A nanobody against a bacterial plasmid stabilization protein

This site on a bacterial plasmid stabilization protein asks a binder to cover nonpolar surface that lies among charges. Its largely helical face sets leucine, valine and tyrosine beside several carboxylates and an arginine, groups that are costly to strip of water unless they find new partners. All structures and binding effects described here are computed predictions, not measurements.

The target sequence is: MTRRIVYSPRAREQLTDLYTWIADESGFPDRAENYVTAILDYCDDLATFPFIGVARDDFRPGLRTLGFRKRVVIAFAVTAETVDVLGIYYGGRDYESLIMGEAE

The starting nanobody is: QLQLVESGGGLVQPGGSLRLSCEASGSIDGLKLTAWYRQAPGKQRELVAWIYGGEFEYYADSVKGRFTISRDNAKNTVYLQMNSLRPEDTAIYYCAARERYGSDKYYHWGKGTPVTVSS

This is the structural model for those sequences.
Amino acid sequence: MTRRIVYSPRAREQLTDLYTWIADESGFPDRAENYVTAILDYCDDLATFPFIGVARDDFRPGLRTLGFRKRVVIAFAVTAETVDVLGIYYGGRDYESLIMGEAE
Amino acid sequence: QLQLVESGGGLVQPGGSLRLSCEASGSIDGLKLTAWYRQAPGKQRELVAWIYGGEFEYYADSVKGRFTISRDNAKNTVYLQMNSLRPEDTAIYYCAARERYGSDKYYHWGKGTPVTVSS
């Protein structure tokens, strides 16, 4: 069965912040729209292929990560009915510390 | 061939409300991104709001808190609820939709519905 994609409040805020940042830096809202919706398209594919990417149970039980275009890491978890997108991290390696901090 | 038809525009006083509707001639389930754009005379077309998959919404800063986008896939319709309207909201409002694949070149556009906010 195809799972439903659910975005956490943090993931929604991160996507909105990324959209705003790209629109401001480039001066072209169309570039921001294209980039953010490409991330959403990629997340949507998890409904069909939820076990792609890398299992990161070493960081948090049930955690998975998936890269997007070198600079974005998608953190998610898979349940029987959903794929829960936990965070969208831009700009490199610091996502692991942020993910560990969210467990608090 | 998919057609989008906007309705609900008109003349309204500042502070008033309008609800725009965009009815599609076919199913919008495969059109993951649906949006409202507007264009005032002499200006470039600008994004007002978009909704992705019925769950993720984005609003331009100029309308955030005043406008609400929604969609009803069963009715093949996208809505824009516009509250607390201002003269600078005067524009032709366009409904747009696109498929997820090849996103930047597959927009379907409506013909537009005019909105005038004036005393």
């Amino acid at each position: 069965m195809t799972r439903r994609i659910v975005y956490s409040p943090r993931a929604r805020e991160q996507l909105t912040d990324l959209y705003t940042w790209i629109a401001d830096e480039s001066g072209f809202p169309d570039r921001a729209e294209n980039y953010v919706t490409a991330i959403l398209d990629y997340c949507d594919d998890l409904a069909t292929f939820p076990f792609i990417g890398v299992a990161r149970d070493d960081f948090r039980p049930g955690l998975r990560t998936l890269g997007f275009r070198k600079r974005v890491v998608i953190a998610f978890a898979v349940t029987a009915e959903t794929v829960d997108v936990l965070g969208i991290y831009y700009g490199g390696r610091d996502y692991e510390s942020l993910i560990m901090g969210e467990a608090e | 061939q998919l057609q989008l038809v906007e309705s609900g525009g008109g003349l309204v006083q500042p502070g008033g409300s309008l609800r725009l509707s965009c009815e599609a001639s076919g199913s919008i389930d495969g059109l993951k991104l649906t949006a409202w754009y507007r264009q005032a005379p002499g200006k470039q077309r600008e994004l007002v709001a978009w909704i992705y998959g019925g769950e993720f919404e984005y609003y331009a800063d100029s309308v955030k808190g005043r406008f609400t986008i929604s969609r009803d896939n069963a009715k093949n319709t996208v809505y824009l609820q516009m509250n607390s309207l201002r003269p600078e909201d005067t524009a032709i409002y366009y409904c747009a939709a696109r498929e997820r694949y090849g996103s930047d070149k597959y927009y379907h556009w409506g013909k537009g519905t005019p909105v005038t906010v004036s005393s």

Residues are numbered sequentially along each chain, not by an antibody scheme. Mutations are always in the binder, and each variant is made from and compared with the running best, initially the starting nanobody.

The first variant changes Lys32 to Val and Asp104 to Pro. The lysine forms a salt bridge with target Asp44, while the aspartate grazes target Asn34. Predicted binding is about the same, and the running best stays. Pro104 rests against Asn34 and binder Arg98 gains a bridge to target Asp41, perhaps offsetting the lost lysine bridge.

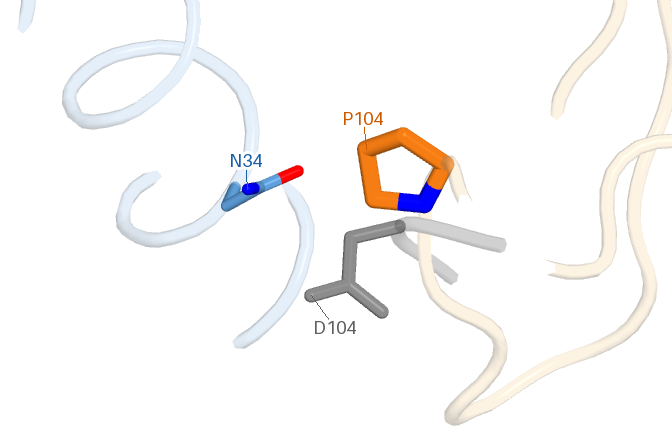
Asp104 to Pro beside target Asn34, with the old side chain gray, the new one orange and target residues blue. In every panel, a dashed line is a polar contact in that particular model; the text goes by what most predictions agree on, which may be fewer bonds.

Next come Tyr52 to Arg, Asp104 to Glu and Tyr107 to His. Tyr52 lies against target Leu40 and Asp41 and hydrogen-bonds to the latter, Asp104 is near target Asn34, and Tyr107 hydrogen-bonds to target Glu33. The modelled interaction gets far weaker. No reliable pose emerges, so the loss of the tyrosine contacts is only a plausible cause.

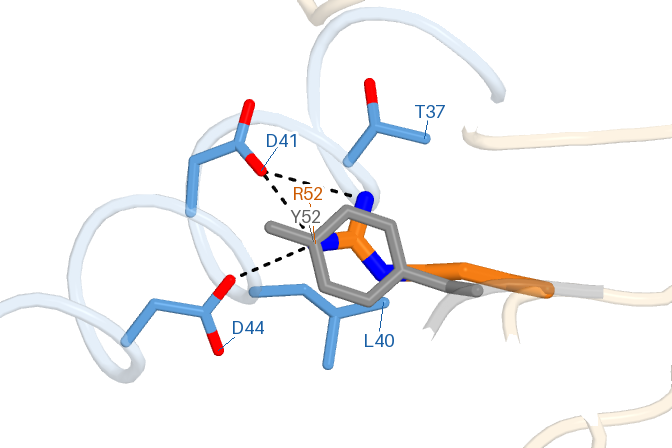
Tyr52 to Arg near target Thr37, Leu40, Asp41 and Asp44.

Phe56 to Trp, Tyr58 to Arg and Arg98 to Gly follow. Phe56 covers target Arg12, Leu15 and Leu40, Tyr58 covers target Thr16 and Tyr19, and Arg98 hydrogen-bonds to target Asn34 and Thr37. Predicted binding is much weaker. The binder cannot be placed confidently; disturbed packing and missing hydrogen bonds may both contribute.

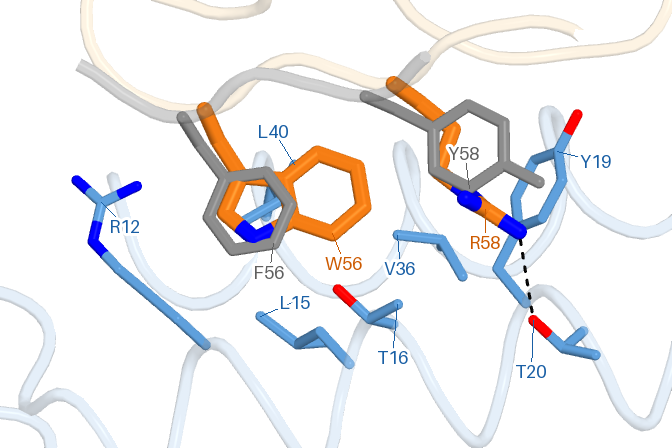
Phe56 to Trp and Tyr58 to Arg near target Arg12, Leu15, Thr16, Tyr19 and Leu40.

Leu33 to Tyr replaces a side chain resting on target Glu33 and Thr37, while Asp104 to Asn removes a charge near target Asn34. The modelled interaction is essentially unchanged, and neither is kept. Tyr33 preserves the packing and hydrogen-bonds to Glu33, while Asn104 makes no lasting contact. The new bond may merely repay the cost of displacing water.

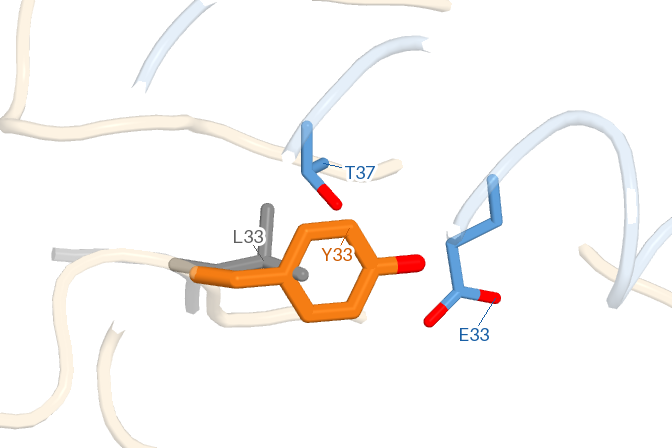
Leu33 to Tyr beside target Glu33 and Thr37.

Another variant pairs Arg100 to Tyr with Ser103 to Tyr. Arg100 lies on target Asp41, hydrogen-bonds to its backbone and bridges to target Asp45; Ser103 brushes target Asn34. Predicted binding is weaker. The pose is uncertain, but a neutral ring cannot replace the salt bridge.

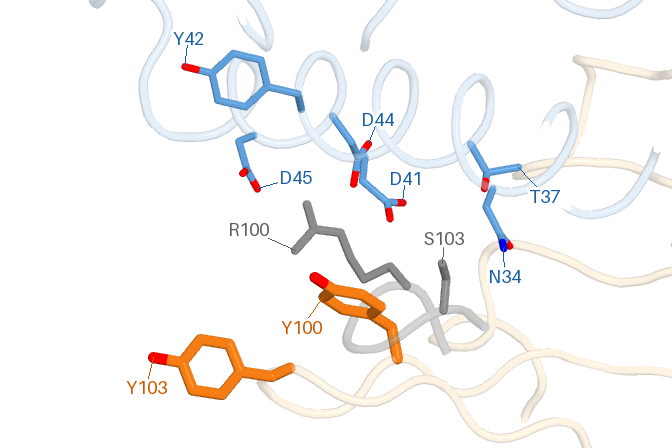
Arg100 to Tyr and Ser103 to Tyr, laid onto the earlier pose, near target Asn34, Asp41 and Asp45.

Tyr52 to Val and Arg98 to Tyr alter the ring on target Leu40 and Asp41 and the donor to target Asn34 and Thr37. The result is a far weaker modelled interaction. No dependable pose is found, though valine presumably lacks the reach and hydroxyl that served Asp41.

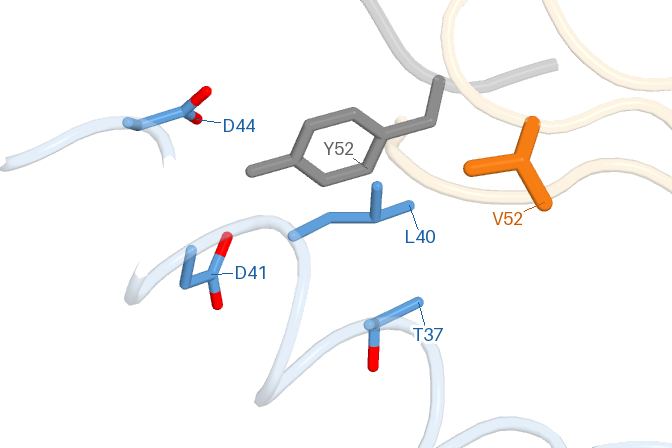
Tyr52 to Val near target Leu40 and Asp41.

Trp50 to Tyr comes with Arg100 to Ser and Asp104 to Thr. Trp50 spans target Tyr19, Val36 and Leu40, Arg100 engages target Asp41 and Asp45, and Asp104 skims target Asn34. Predicted binding is much weaker. With the geometry unresolved, reduced nonpolar cover and a lost charge are reasonable suspects.

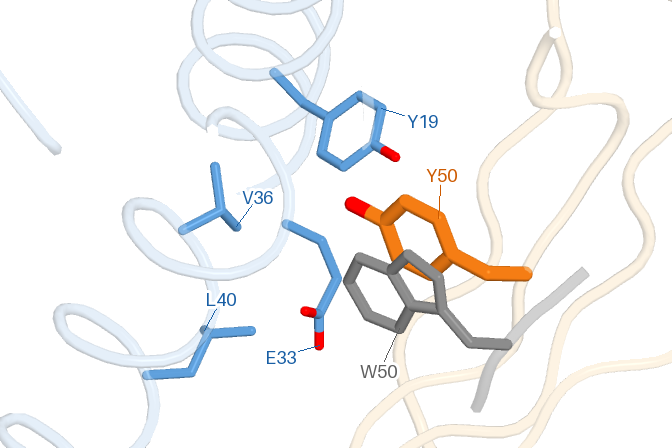
Trp50 to Tyr among target Tyr19, Glu33, Val36 and Leu40.

Trp50 to Arg and Tyr52 to Asn replace two rings that together cover target Tyr19, Val36, Leu40 and Asp41. The modelled interaction gets far weaker. There is no trustworthy pose, but polar groups probably suit the valine and leucine poorly.

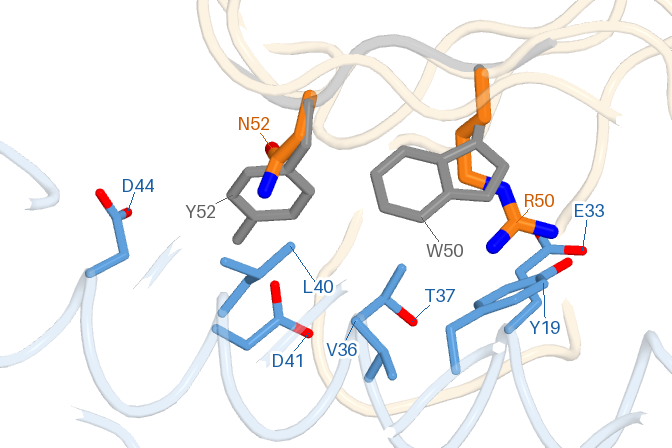
Trp50 to Arg and Tyr52 to Asn, laid onto the earlier pose, near target Tyr19, Val36, Leu40 and Asp41.

Glu55 to Asp, Phe56 to Ile and Tyr58 to Ile all fall in CDR2. The backbone of Glu55 hydrogen-bonds to target Arg12, Phe56 meets target Arg12, Leu15 and Leu40, and Tyr58 meets target Thr16 and Tyr19. Predicted binding is far stronger, and all three enter the running best. Asp55 keeps the backbone bond and adds a salt bridge to Arg12. Both isoleucines retain the rings' partners, Ile56 also reaches target Tyr7, and binder Trp50 extends onto target Glu33 and Thr37. The shorter acid may place its charge better, and compact branched side chains may let the loop settle closer, although their shares cannot be separated.

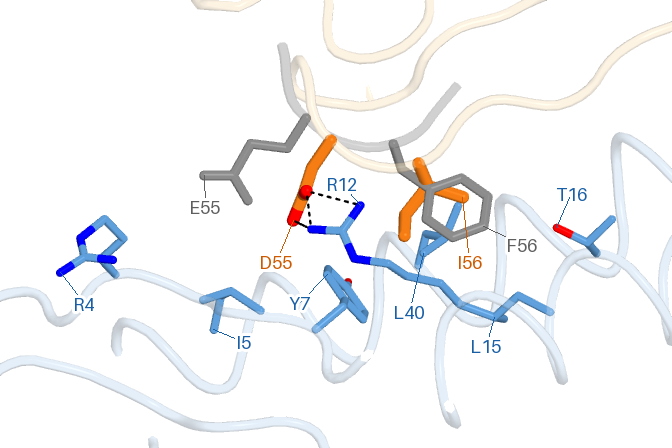
Phe56 to Ile and Glu55 to Asp near target Tyr7, Arg12, Leu15 and Leu40.

On this background come Asp55 to Ser, Arg100 to Tyr and Tyr107 to Thr. Asp55 pairs with target Arg12, Arg100 now bridges target Asp44 and Asp45, and Tyr107 bonds to target Glu33. The modelled interaction gets weaker. Ser55 and Thr107 lose touch, Tyr100 packs and hydrogen-bonds at target Asp41, and the binder shifts. New framework contacts with target Pro29 and Asp30 apparently do not repay the lost bridges.

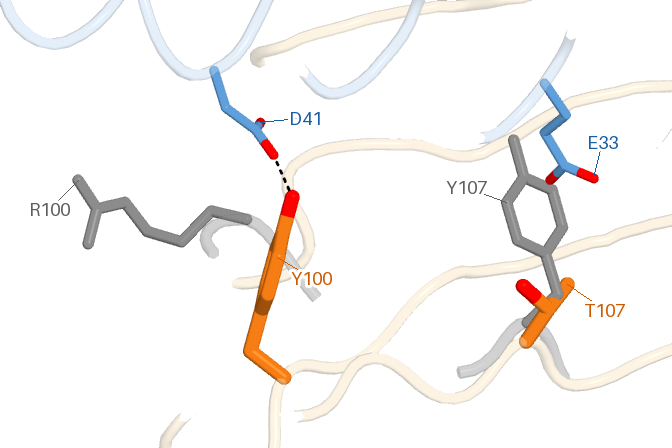
Arg100 to Tyr and Tyr107 to Thr near target Glu33 and Asp41, with the old binder laid onto the new pose.

Arg98 to Leu is tried with Tyr101 to Val. Here Arg98 bridges to target Glu33 and hydrogen-bonds to target Thr37, while Tyr101 grazes target Asp41. Much weaker predicted binding follows. Neither replacement holds a contact, and binder Arg100 loses its bridge to target Asp45, suggesting that CDR3 relies on charge pairing.

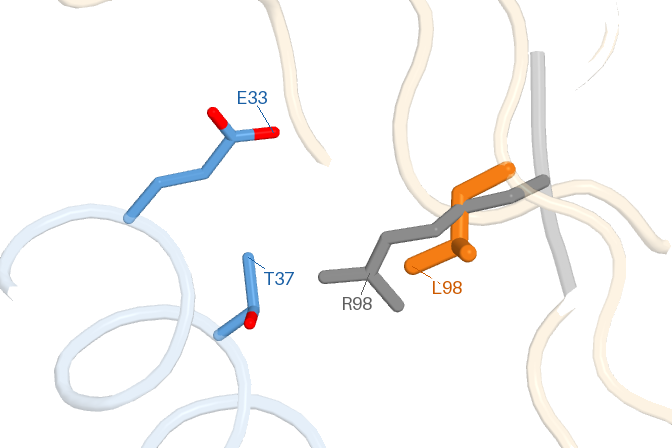
Arg98 to Leu beside target Glu33 and Thr37.

The next variant combines Leu33 to Ser, Ile56 to Val and Glu57 to Thr. Leu33 covers target Glu33 and Thr37, Ile56 sits among target Tyr7, Arg12, Leu15 and Leu40, and Glu57 brushes target Thr16. Predicted binding is weaker. Thr57 stays marginal, Ser33 disengages, Val56 loses Arg12 and Leu15, and binder Trp50 leaves target Tyr19 and Thr37. The smaller side chains probably underfill the interface.

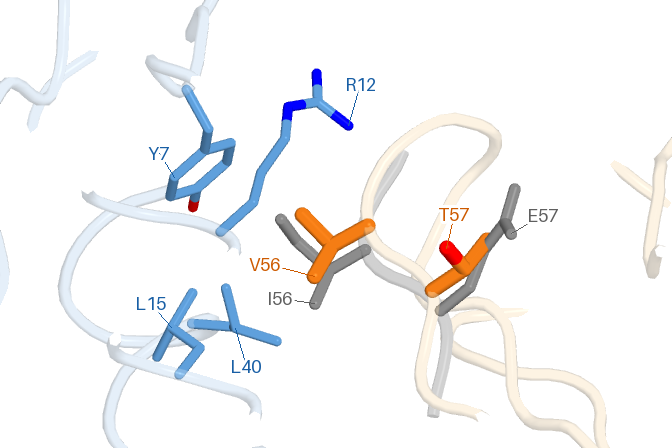
Ile56 to Val and Glu57 to Thr with target Tyr7, Arg12, Leu15 and Leu40.

Arg98 to Trp, Arg100 to Tyr and Tyr107 to Thr replace the CDR3 partners of target Glu33, Thr37, Asp41, Asp44 and Asp45. The modelled interaction gets much weaker. No convincing pose remains, plausibly because both positive charges facing this acidic stretch are removed from the loop.

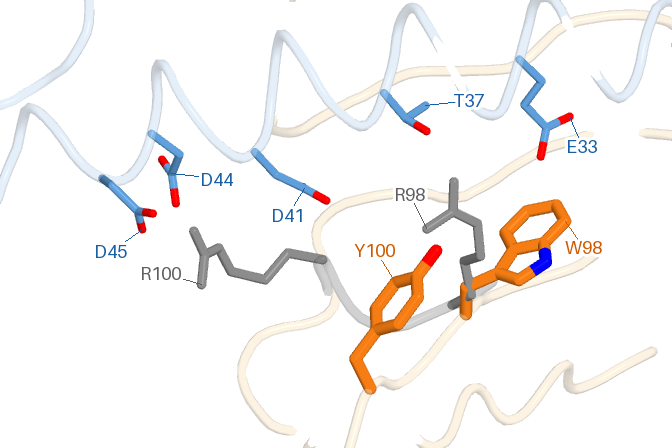
Arg98 to Trp and Arg100 to Tyr, laid onto the earlier pose, near target Glu33, Thr37, Asp41, Asp44 and Asp45.

Lys32 to His, Leu33 to Arg and Tyr101 to Phe change, respectively, the bridge to target Asp44, the cover on target Glu33 and Thr37, and a glancing contact with target Asp41. Predicted binding is far weaker. His32 hydrogen-bonds to Asp44 and Arg33 to Thr37, while Phe101 has no stable partner. Binder Arg98 loses Thr37 while gaining Asp41, and binder Arg100 loses target Asp45, so the added arginine may be displacing its neighbours.

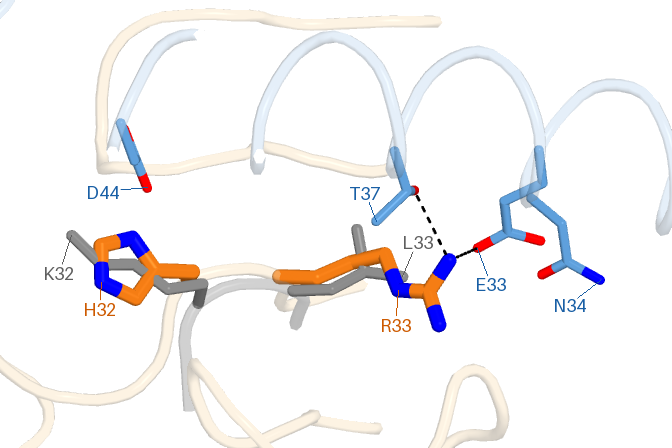
Leu33 to Arg and Lys32 to His near target Glu33, Asn34, Thr37 and Asp44.

Gly102 to Ala and Asp104 to Pro alter CDR3 residues that have no persistent target contact. The modelled interaction gets stronger, and both are carried forward. Pro104 rests on target Asn34, Ala102 stays out of contact, and binder Tyr101 now packs and hydrogen-bonds at target Asp41 and Asp45. Both mutations restrict the backbone and may hold the loop in a useful shape. The same proline gave no net gain alongside Val32, so it cannot take sole credit.

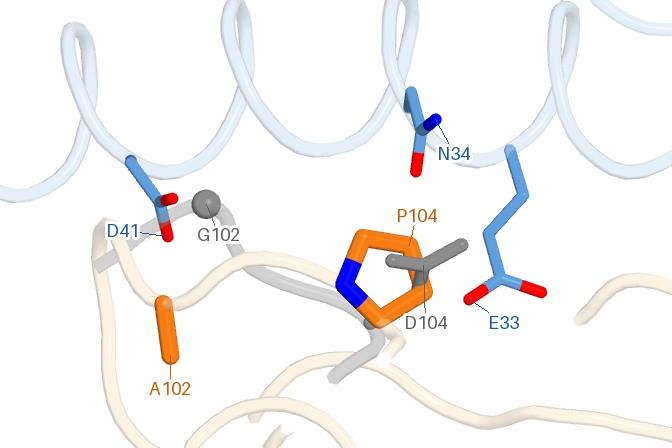
Asp104 to Pro and Gly102 to Ala with target Glu33, Asn34 and Asp41.

Leu33 to Asp, Tyr52 to Phe and Arg98 to Ser follow. Leu33 covers target Glu33 and Thr37, Tyr52 packs and hydrogen-bonds at target Leu40 and Asp41, and Arg98 bonds to Thr37. Predicted binding is much weaker. In a shifted pose, Asp33 and Ser98 lack partners and Phe52 lies on target Val36 and Leu40 without hydrogen bonds. Losing donors while adding an acid probably suits this acidic surface poorly.

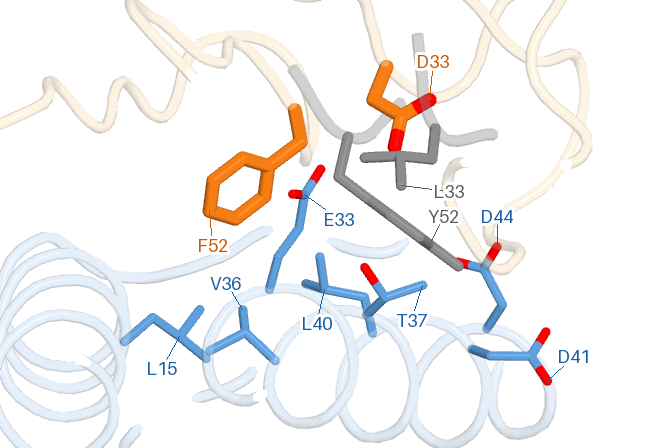
Tyr52 to Phe and Leu33 to Asp near target Glu33, Val36, Thr37, Leu40 and Asp41.

Tyr52 to Arg, Asp55 to Gln and Arg98 to Asn replace the ring on target Leu40 and Asp41, the bridge to target Arg12 and the bond to target Thr37. The modelled interaction gets far weaker. Yet Arg52 bridges target Asp41 and Asp44, and Gln55 hydrogen-bonds to target Ile5, Tyr7 and Arg12. These gains do not explain the result. It may matter more that Asn98 disengages and binder Leu33 and Trp50 lose packing.

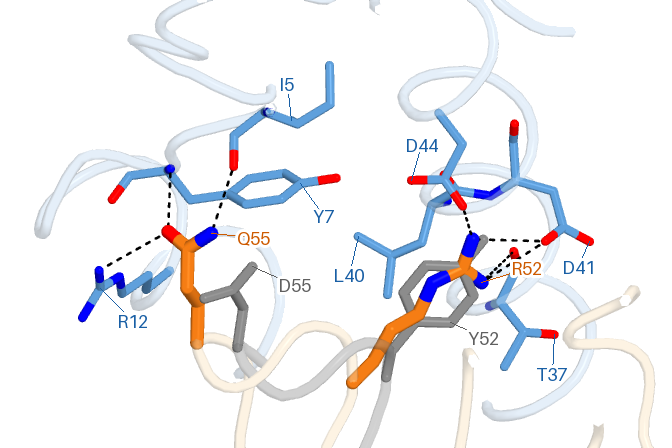
Tyr52 to Arg and Asp55 to Gln near target Ile5, Tyr7, Arg12, Asp41 and Asp44.

Leu33 to Trp, Tyr52 to Asp and Tyr101 to Asn change side chains lying along target Glu33, Thr37, Leu40, Asp41 and Asp45. Far weaker binding is predicted. The placement is unreliable, but repulsion between the new aspartate and target Asp41 could contribute.

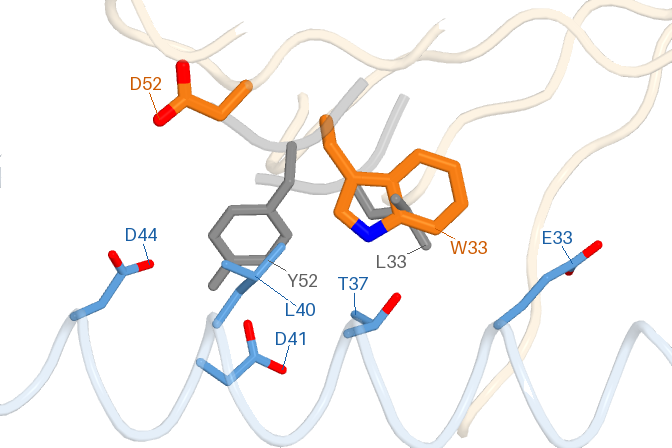
Tyr52 to Asp and Leu33 to Trp near target Glu33, Thr37, Leu40 and Asp41.

Lys32 to Val, Leu33 to Gln and Tyr101 to Gly affect the bridge to target Asp44, the cover on target Glu33 and Thr37, and the ring on target Asp41 and Asp45. Predicted binding is weaker. Val32 grazes Asp41, Gly101 loses contact, and Gln33 hydrogen-bonds to Thr37 as binder Arg98 releases it. Because Val32 was tolerated earlier alongside Pro104, the other two mutations seem likelier causes.

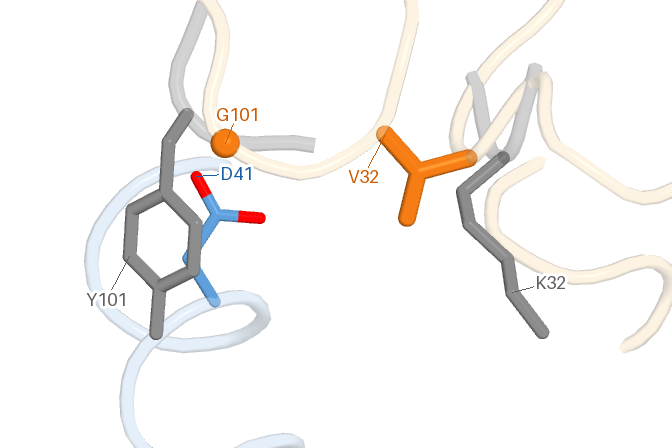
Tyr101 to Gly and Lys32 to Val near target Asp41, with the old binder laid onto the new pose.

The best design overall carries Glu55 to Asp, Phe56 to Ile, Tyr58 to Ile, Gly102 to Ala and Asp104 to Pro. Its predicted binding is far stronger than the starting nanobody's, with moderate confidence in the modelled interface.

Its sequence is: QLQLVESGGGLVQPGGSLRLSCEASGSIDGLKLTAWYRQAPGKQRELVAWIYGGDIEIYADSVKGRFTISRDNAKNTVYLQMNSLRPEDTAIYYCAARERYASPKYYHWGKGTPVTVSS

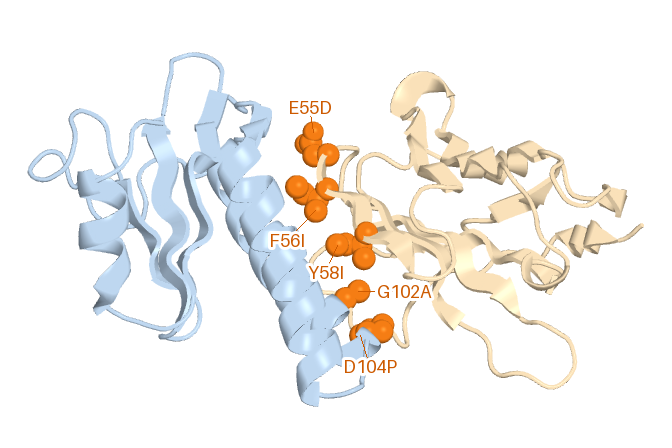
The final complex, with the target pale blue, the binder pale orange and side chains that differ from the start as orange spheres.

The predictions favor a binder with an aromatic centre: Trp50 over target Tyr19, Val36 and Leu40, and Tyr52 offering both ring and hydroxyl to target Leu40 and Asp41. Beside it they favor isoleucines at binder positions 56 and 58, and Asp55 opposite target Arg12. Along the target's acidic stretch they favor binder Arg98 and Arg100, supported by Tyr101 and Tyr107, in a loop probably stiffened by Ala102 and Pro104. Binder position 33 suits leucine or tyrosine, either of which covers target Glu33 and Thr37.

They disfavor replacing the central rings, neutralizing either CDR3 arginine, pointing acids at the target's carboxylates, and trading packing for extra polar bonds. Since every variant combines mutations, these preferences are firmer for groups of residues than for any single one.